Designing a minibinder against acyl-CoA thioesterase I

The starting design is a helical minibinder of 91 residues with no reliably predicted way of sitting on its target, acyl-CoA thioesterase I from Gammaproteobacteria. All structures and outcomes here come from computation, and none from experiment.

Target sequence: MRIAAADTLLILGDSLSAGYQLPIQQAWATQLSERWKNTPGAPQIINASISGDTAAQGLDRLPELLKNHQPHWVLIEMGANDGLRGFPPADIERDLSQIITLVKQAKAQPLLMQIRITPNYGRRYTESFAAIYPKLAEQYQVPLLPFFYGKGGYKTRVDAA

Starting design: MKKFEKYVKEGNFSPEVRKILEELAEVLVELDEEEEKDYKKADKAAELLTKLFKLDNKAFALGANAFFIVMSGPDEEEEAAIDKSLDRIMR

Backbone model:
Amino acid sequence: MRIAAADTLLILGDSLSAGYQLPIQQAWATQLSERWKNTPGAPQIINASISGDTAAQGLDRLPELLKNHQPHWVLIEMGANDGLRGFPPADIERDLSQIITLVKQAKAQPLLMQIRITPNYGRRYTESFAAIYPKLAEQYQVPLLPFFYGKGGYKTRVDAA
Amino acid sequence: MKKFEKYVKEGNFSPEVRKILEELAEVLVELDEEEEKDYKKADKAAELLTKLFKLDNKAFALGANAFFIVMSGPDEEEEAAIDKSLDRIMR
């Protein structure tokens, strides 16, 4: 039997996990949460996502979230806003690496969501951005999850506004 | 779904966990074939994931990965990266 702290999935995300720019019922975090509400013994989901957050902003919030919620799993959905704003991929990777490290140091299990963006800054930048996620998943041996837009599953990229 | 089925078959899981993974595989195959996902089948998949969440971290990661692949429909490049990550976890 799991202890209460081990029954929590924390979502550290940005506008995509918070449901921004998508119907709320299609956001993957909302869909999983709705299904788990009706499942006896299901984990509690704490959706700590903030619209517009960069990976650095998520990193800044993470220590308090880990302290307060003591989650068993942390789903990391960060970097979309960094990529859309053209941040250097190495800086994005560093921030995400630190997020993963903090999650592991808190004895939680990280899950990393693959993010891809539209090629507003050219194909080389877009490929460098997208390559961050498999690289980190391999480096830290964490599961890499595809980006999920909900029912239909047809978008794997964040469109530029 | 190729890697999911492979690791369900070849993975070192208890009989209880293996049975749950096999049941999840059946539900996910049906969901994968549907253009418009049936909420009752998605709810069943979530229930099975809850059981894995409690029993086996590797099985949960495997099952969650498969669930998100089915629900999101990644392209070939994205799925290959996911499969490679899964290979490392399942070692």

Each variant is made from, and compared with, the best design so far, called the working design. Replacements are always in the binder.

1. Of the starting design and the K54R/N57E variant, the better predicted binder is the starting design. Position 54 in helix 3 stays positive, while position 57 in helix 4 becomes negative. Neither design has a dependable placement, so contacts cannot explain the difference.

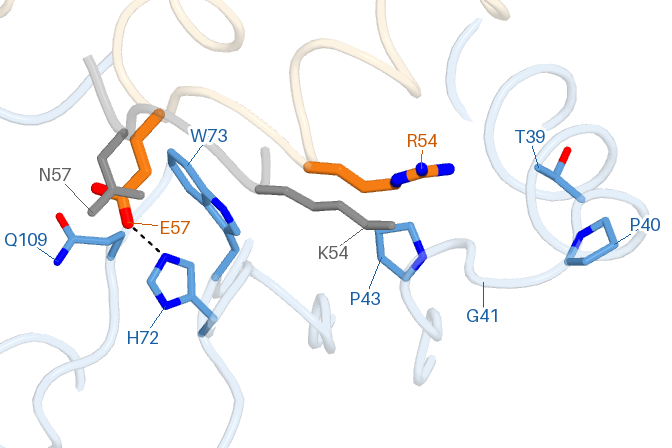
K54R and N57E near target Pro43, His72 and Trp73, with old side chains gray, new ones orange and target residues blue. In every panel, a dashed line is a polar contact in that particular model; a bond that most other predictions lack is treated as absent in the text.

2. Calculations indicate that K37Y with D43G disfavors complex formation. A loop lysine becomes aromatic, and helix 3 trades an aspartate for glycine. Glycine may loosen that helix, but with the pose unresolved this is only an inference.

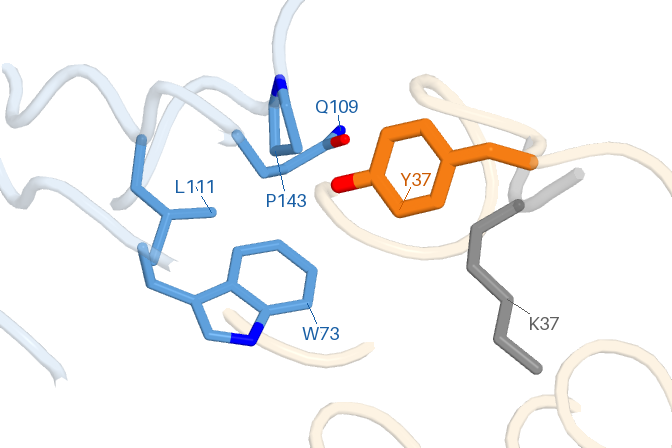
K37Y with target Trp73, Gln109 and Pro143, the old binder overlaid on the new pose.

3. If the binder takes on F53H and K54F, its predicted engagement with the target is impaired. In helix 3, a hydrophobic ring becomes smaller and more polar, while its charged neighbor becomes hydrophobic. There are no trustworthy contacts to show which matters.

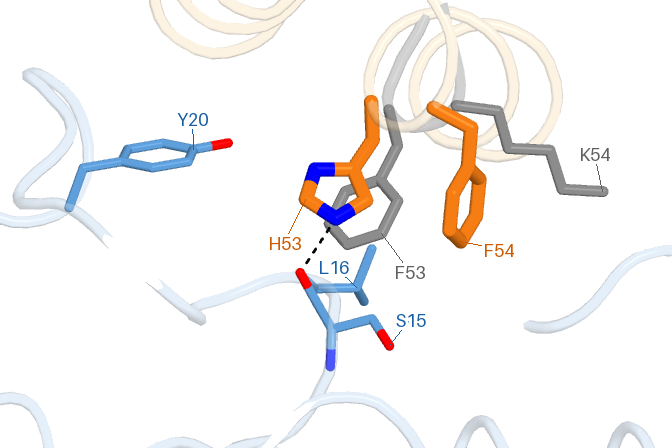
F53H and K54F with target Ser15, Leu16 and Tyr20, the binders superimposed.

4. From what the model says, F53D with A61F likely diminishes binding. Helix 3 exchanges a ring for a charge, and helix 4 gains bulk. The placement remains uncertain. Both variants that remove binder Phe53 fare worse, suggesting that its ring is useful, although neither changes it alone.

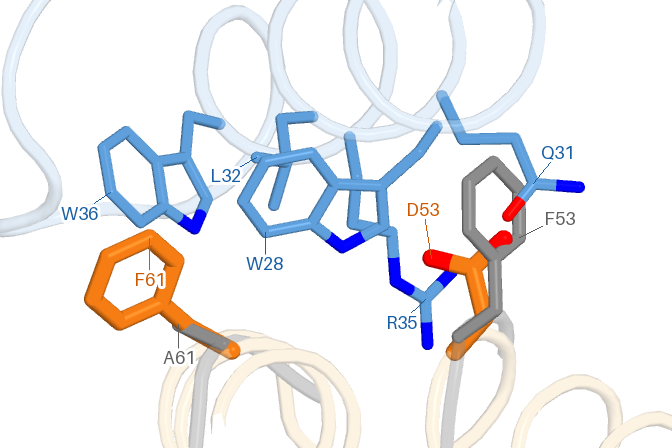
F53D and A61F in an overlay beside target Trp28, Leu32 and Trp36.

5. With E36K and F60N, binding to the target drops, per the model. One replacement reverses a loop charge, and the other puts a small amide in place of a helix 4 ring. Losing hydrophobic surface could be the cost, but no settled pose supports that reading.

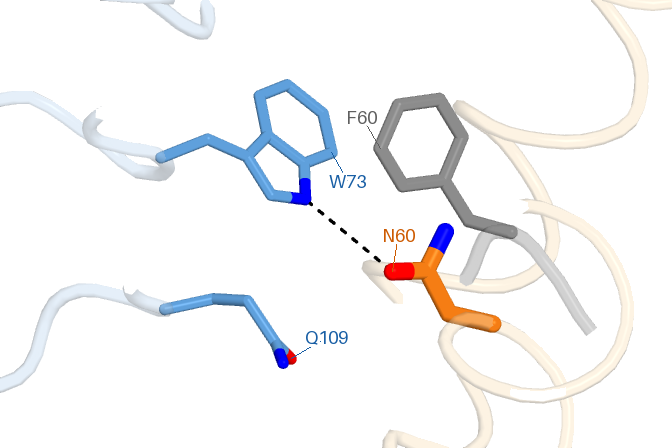
F60N beside target Trp73 and Gln109.

6. Between the working design and the K54D/M71Q variant, the working design is expected to bind better. Helix 3 undergoes a charge reversal, and a methionine in helix 4 turns polar. Arginine, phenylalanine and aspartate at binder position 54 have each accompanied a decline, always with a second replacement and without interpretable contacts.

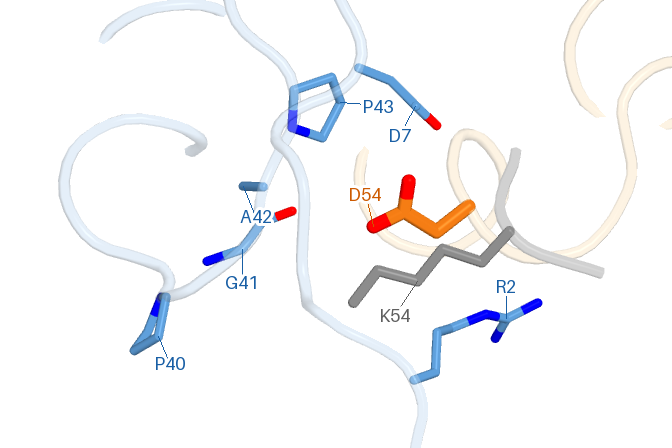
K54D near target Arg2, Asp7 and Gly41.

7. By calculation, A61M with E77Q disfavors formation of the complex. Helix 4 gains a longer side chain, and helix 5 loses a negative charge. Together with A61F, this hints at limited room around binder Ala61, though the geometry is too uncertain to say.

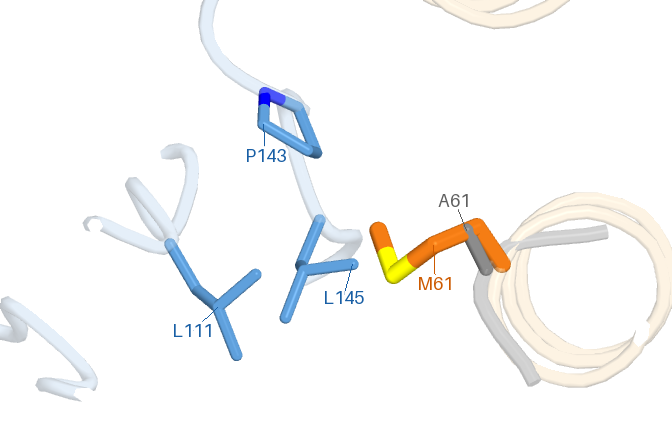
A61M with target Leu111, Pro143 and Leu145, the binders overlaid.

8. If the binder adopts N57H and F60Y, its modelled engagement is impaired. Both sit in helix 4, where an amide becomes an imidazole and a phenyl ring gains a hydroxyl. Neither binder docks convincingly, leaving the loss unexplained.

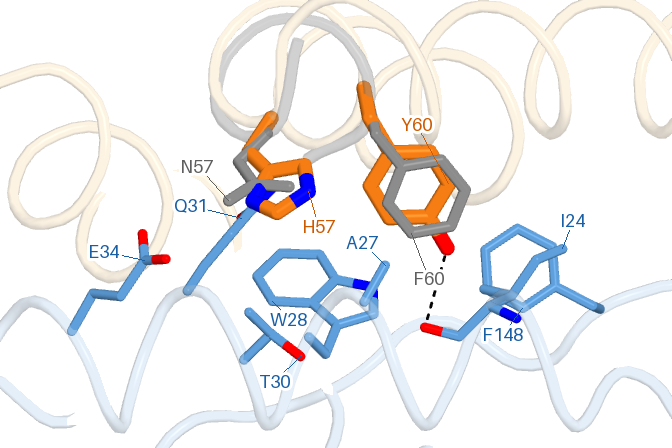
N57H and F60Y in an overlay near target Ile24, Trp28 and Gln31.

9. According to the model, I69W with A81I likely has little effect on binding. Larger hydrophobic side chains in helices 4 and 5 leave the pose as uncertain as before. The starting design remains the working design.

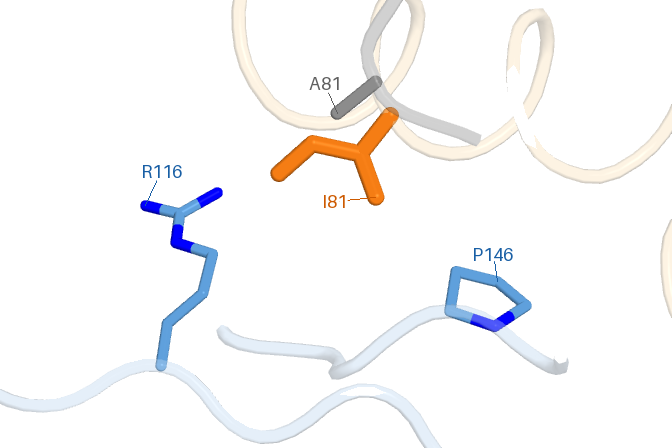
A81I with target Arg116 and Pro146, the binders superimposed.

10. With T50D and G73S, predicted binding drops. Helix 3 gains a negative charge, and a flexible loop glycine becomes serine. Aspartate is generally unfavorable within a helix, but there is no reliable interface against which to check that explanation.

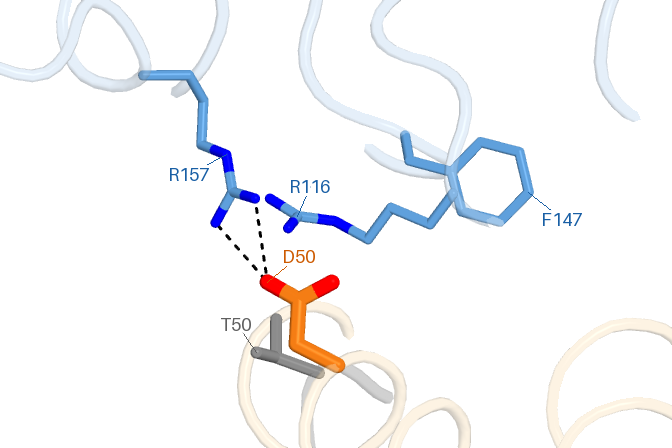
T50D in an overlay with target Arg116, Phe147 and Arg157.

11. Of the working design and the E78D/I82F variant, the better predicted binder is the variant. Both replacements lie in helix 5, and a well-defined pose now appears. Binder Asp78 rests against target Phe148 and hydrogen-bonds to the backbone of target Tyr149 and Gly150, while binder Phe82 also meets that phenylalanine. A shorter acid and an aromatic ring plausibly suit a loop offering both backbone groups and hydrophobic surface. Their contributions cannot be separated, and both are carried forward.

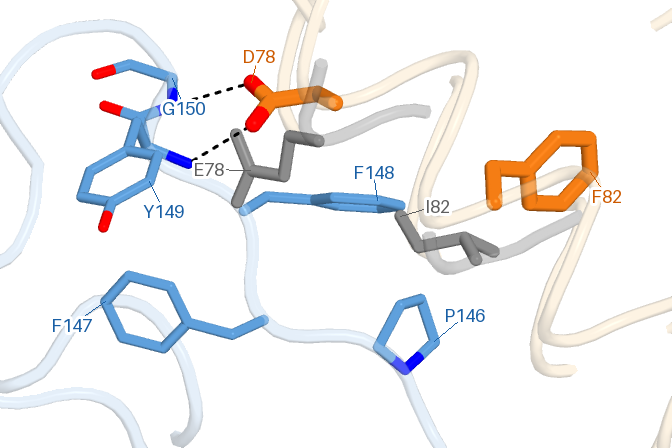
E78D and I82F with target Phe148, Tyr149 and Gly150, the binders overlaid.

12. Calculations indicate that D43I with E47S strongly disfavors complex formation. In helix 3 of the working design, Asp43 forms a salt bridge with target Arg35, and Glu47 lies against target Thr39. Isoleucine cannot pair with a charge, and serine has less reach, which may explain why the variant loses its defined pose. Both acids stay.

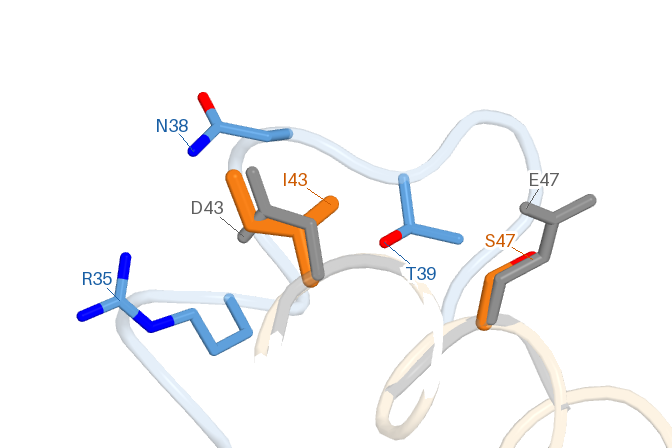
D43I and E47S laid onto the earlier pose, near target Arg35, Asn38 and Thr39.

13. If the binder takes on D78F and F82V, its engagement is expected to be impaired. Helix 5 gives up the carboxylate facing the backbone of target Tyr149 and Gly150, along with the position 82 ring that meets target Phe148. The pose becomes uncertain, so a ring at position 78 apparently cannot make up for these losses. Neither replacement is kept.

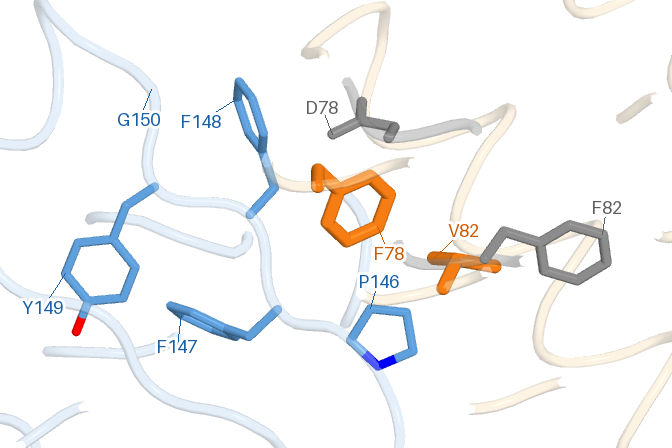
D78F and F82V beside target Phe148, Tyr149 and Gly150.

14. From what the model says, A42M with T50A likely enhances binding by a large margin. Both are in helix 3. Binder Ala42 lies against target Arg35, whereas the new methionine only grazes target Gln31. Binder Thr50 hydrogen-bonds to target Trp36 and touches target Pro43; the alanine instead nestles against target Trp36 and the target's own Ala42. Elsewhere, binder Ile89 gains contact with target Pro143 and binder Arg91 hydrogen-bonds to target Gln141, while binder Asn57 loses its hydrogen bond to target Gln109. A small, nonpolar, helix-favoring residue at position 50 may seat the binder better, which also fits the T50D result, but no variant isolates it. Both replacements join the working design.

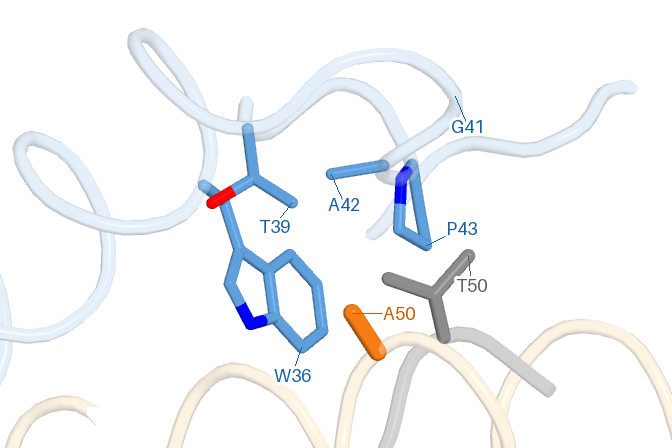
T50A among target Trp36, Ala42 and Pro43.

15. With F68Y and I69Y, binding rises, per the model. In helix 4, Tyr68 keeps the phenylalanine's contacts with target Trp28, Met113, Leu145 and Pro146, adds target Gln25 and Phe148, and hydrogen-bonds to the backbone of target Pro146. Position 69 shifts from target Pro146 to Phe148. Binder Met42, Leu49 and Met71 gain packing against target Gln31, Leu32 and Trp28, respectively, while hydrogen bonds from binder Ser85 to the target Leu144 backbone and from binder Arg91 to target Gln141 disappear. Tyrosine seems to suit a hydrophobic patch with accessible backbone, and the broader packing may outweigh the lost bonds. Both replacements are kept.

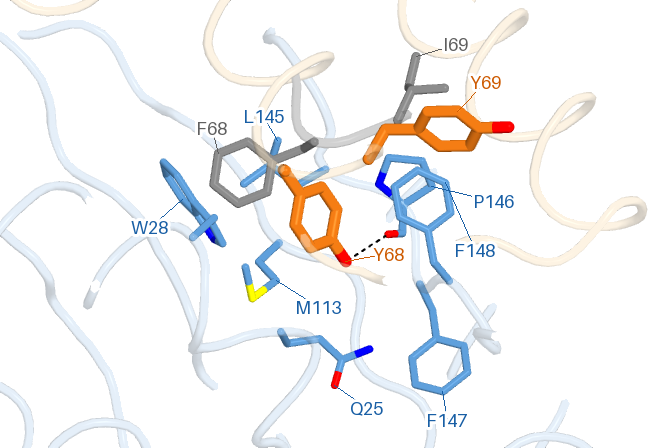
F68Y and I69Y with target Trp28, Pro146 and Phe148.

16. Of the working design and the N57T/G73H variant, neither is predicted to be the better binder. In helix 4, Thr57 retains the asparagine's packing against target Trp73 and Gln109 but lacks its hydrogen bond to target His72. Loop position 73 bonds to target Lys151 backbone to backbone, as either glycine or histidine. The backbone of binder Phe53 gains hydrogen bonds to target His72 and Trp73, while binder Lys54 leaves target Gly41 and Pro43 for His72. These exchanges appear to cancel, and the working design is unchanged.

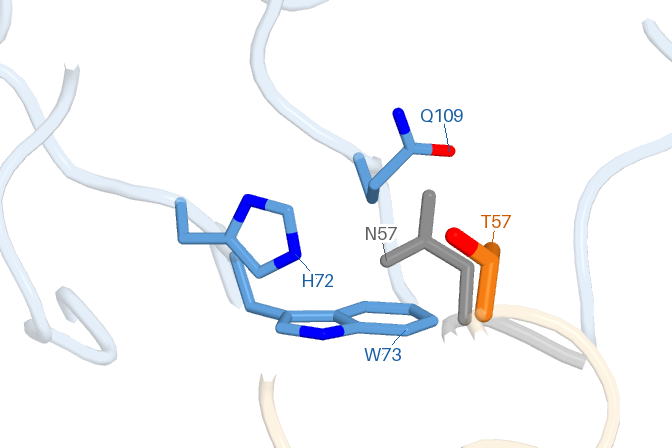
N57T beside target His72, Trp73 and Gln109.

The best design overall is variant 15, which carries A42M, T50A, F68Y, I69Y, E78D and I82F. It has a confidently modelled interface and is predicted to bind far better than the starting design.

Final design: MKKFEKYVKEGNFSPEVRKILEELAEVLVELDEEEEKDYKKMDKAAELLAKLFKLDNKAFALGANAFYYVMSGPDEEDEAAFDKSLDRIMR

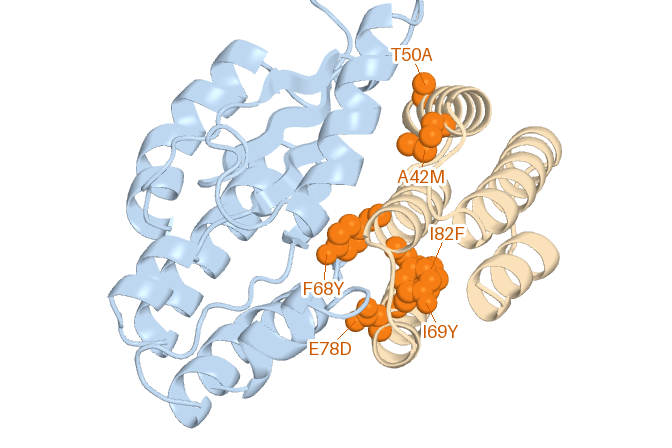
The whole final complex, with the target pale blue, the binder pale orange and side chains that differ from the start as orange spheres.

The predictions favor a largely hydrophobic face across binder helices 3, 4 and 5. On helix 3, they favor a small Ala50 against target Trp36, together with Met42 against target Gln31 and Arg35. An aromatic Phe53 sits among target Leu9, Trp36, Pro43 and Trp73, and an acidic Asp43 pairs with target Arg35.

On helix 4, they favor Phe60 against target Trp36 and Trp73, a small Ala61 beside target Trp73 and Pro143, and tyrosines at 68 and 69 reaching target Phe148. On helix 5, they favor a short acid at 78 for the backbone of target Tyr149 and Gly150, with a ring at 82 for target Phe148. Salt bridges complete the modelled interface, from binder Asp75 and Glu77 to target Lys155 and from binder Arg88 and Arg91 to target Glu138.

Because replacements come in pairs, advice on any single position is an inference. With that caution, the predictions argue against more polar residues at binder positions 53 and 60, bulk at 61, charge at 50, replacing Lys54, and removing the acids at 43 and 78 or the ring at 82.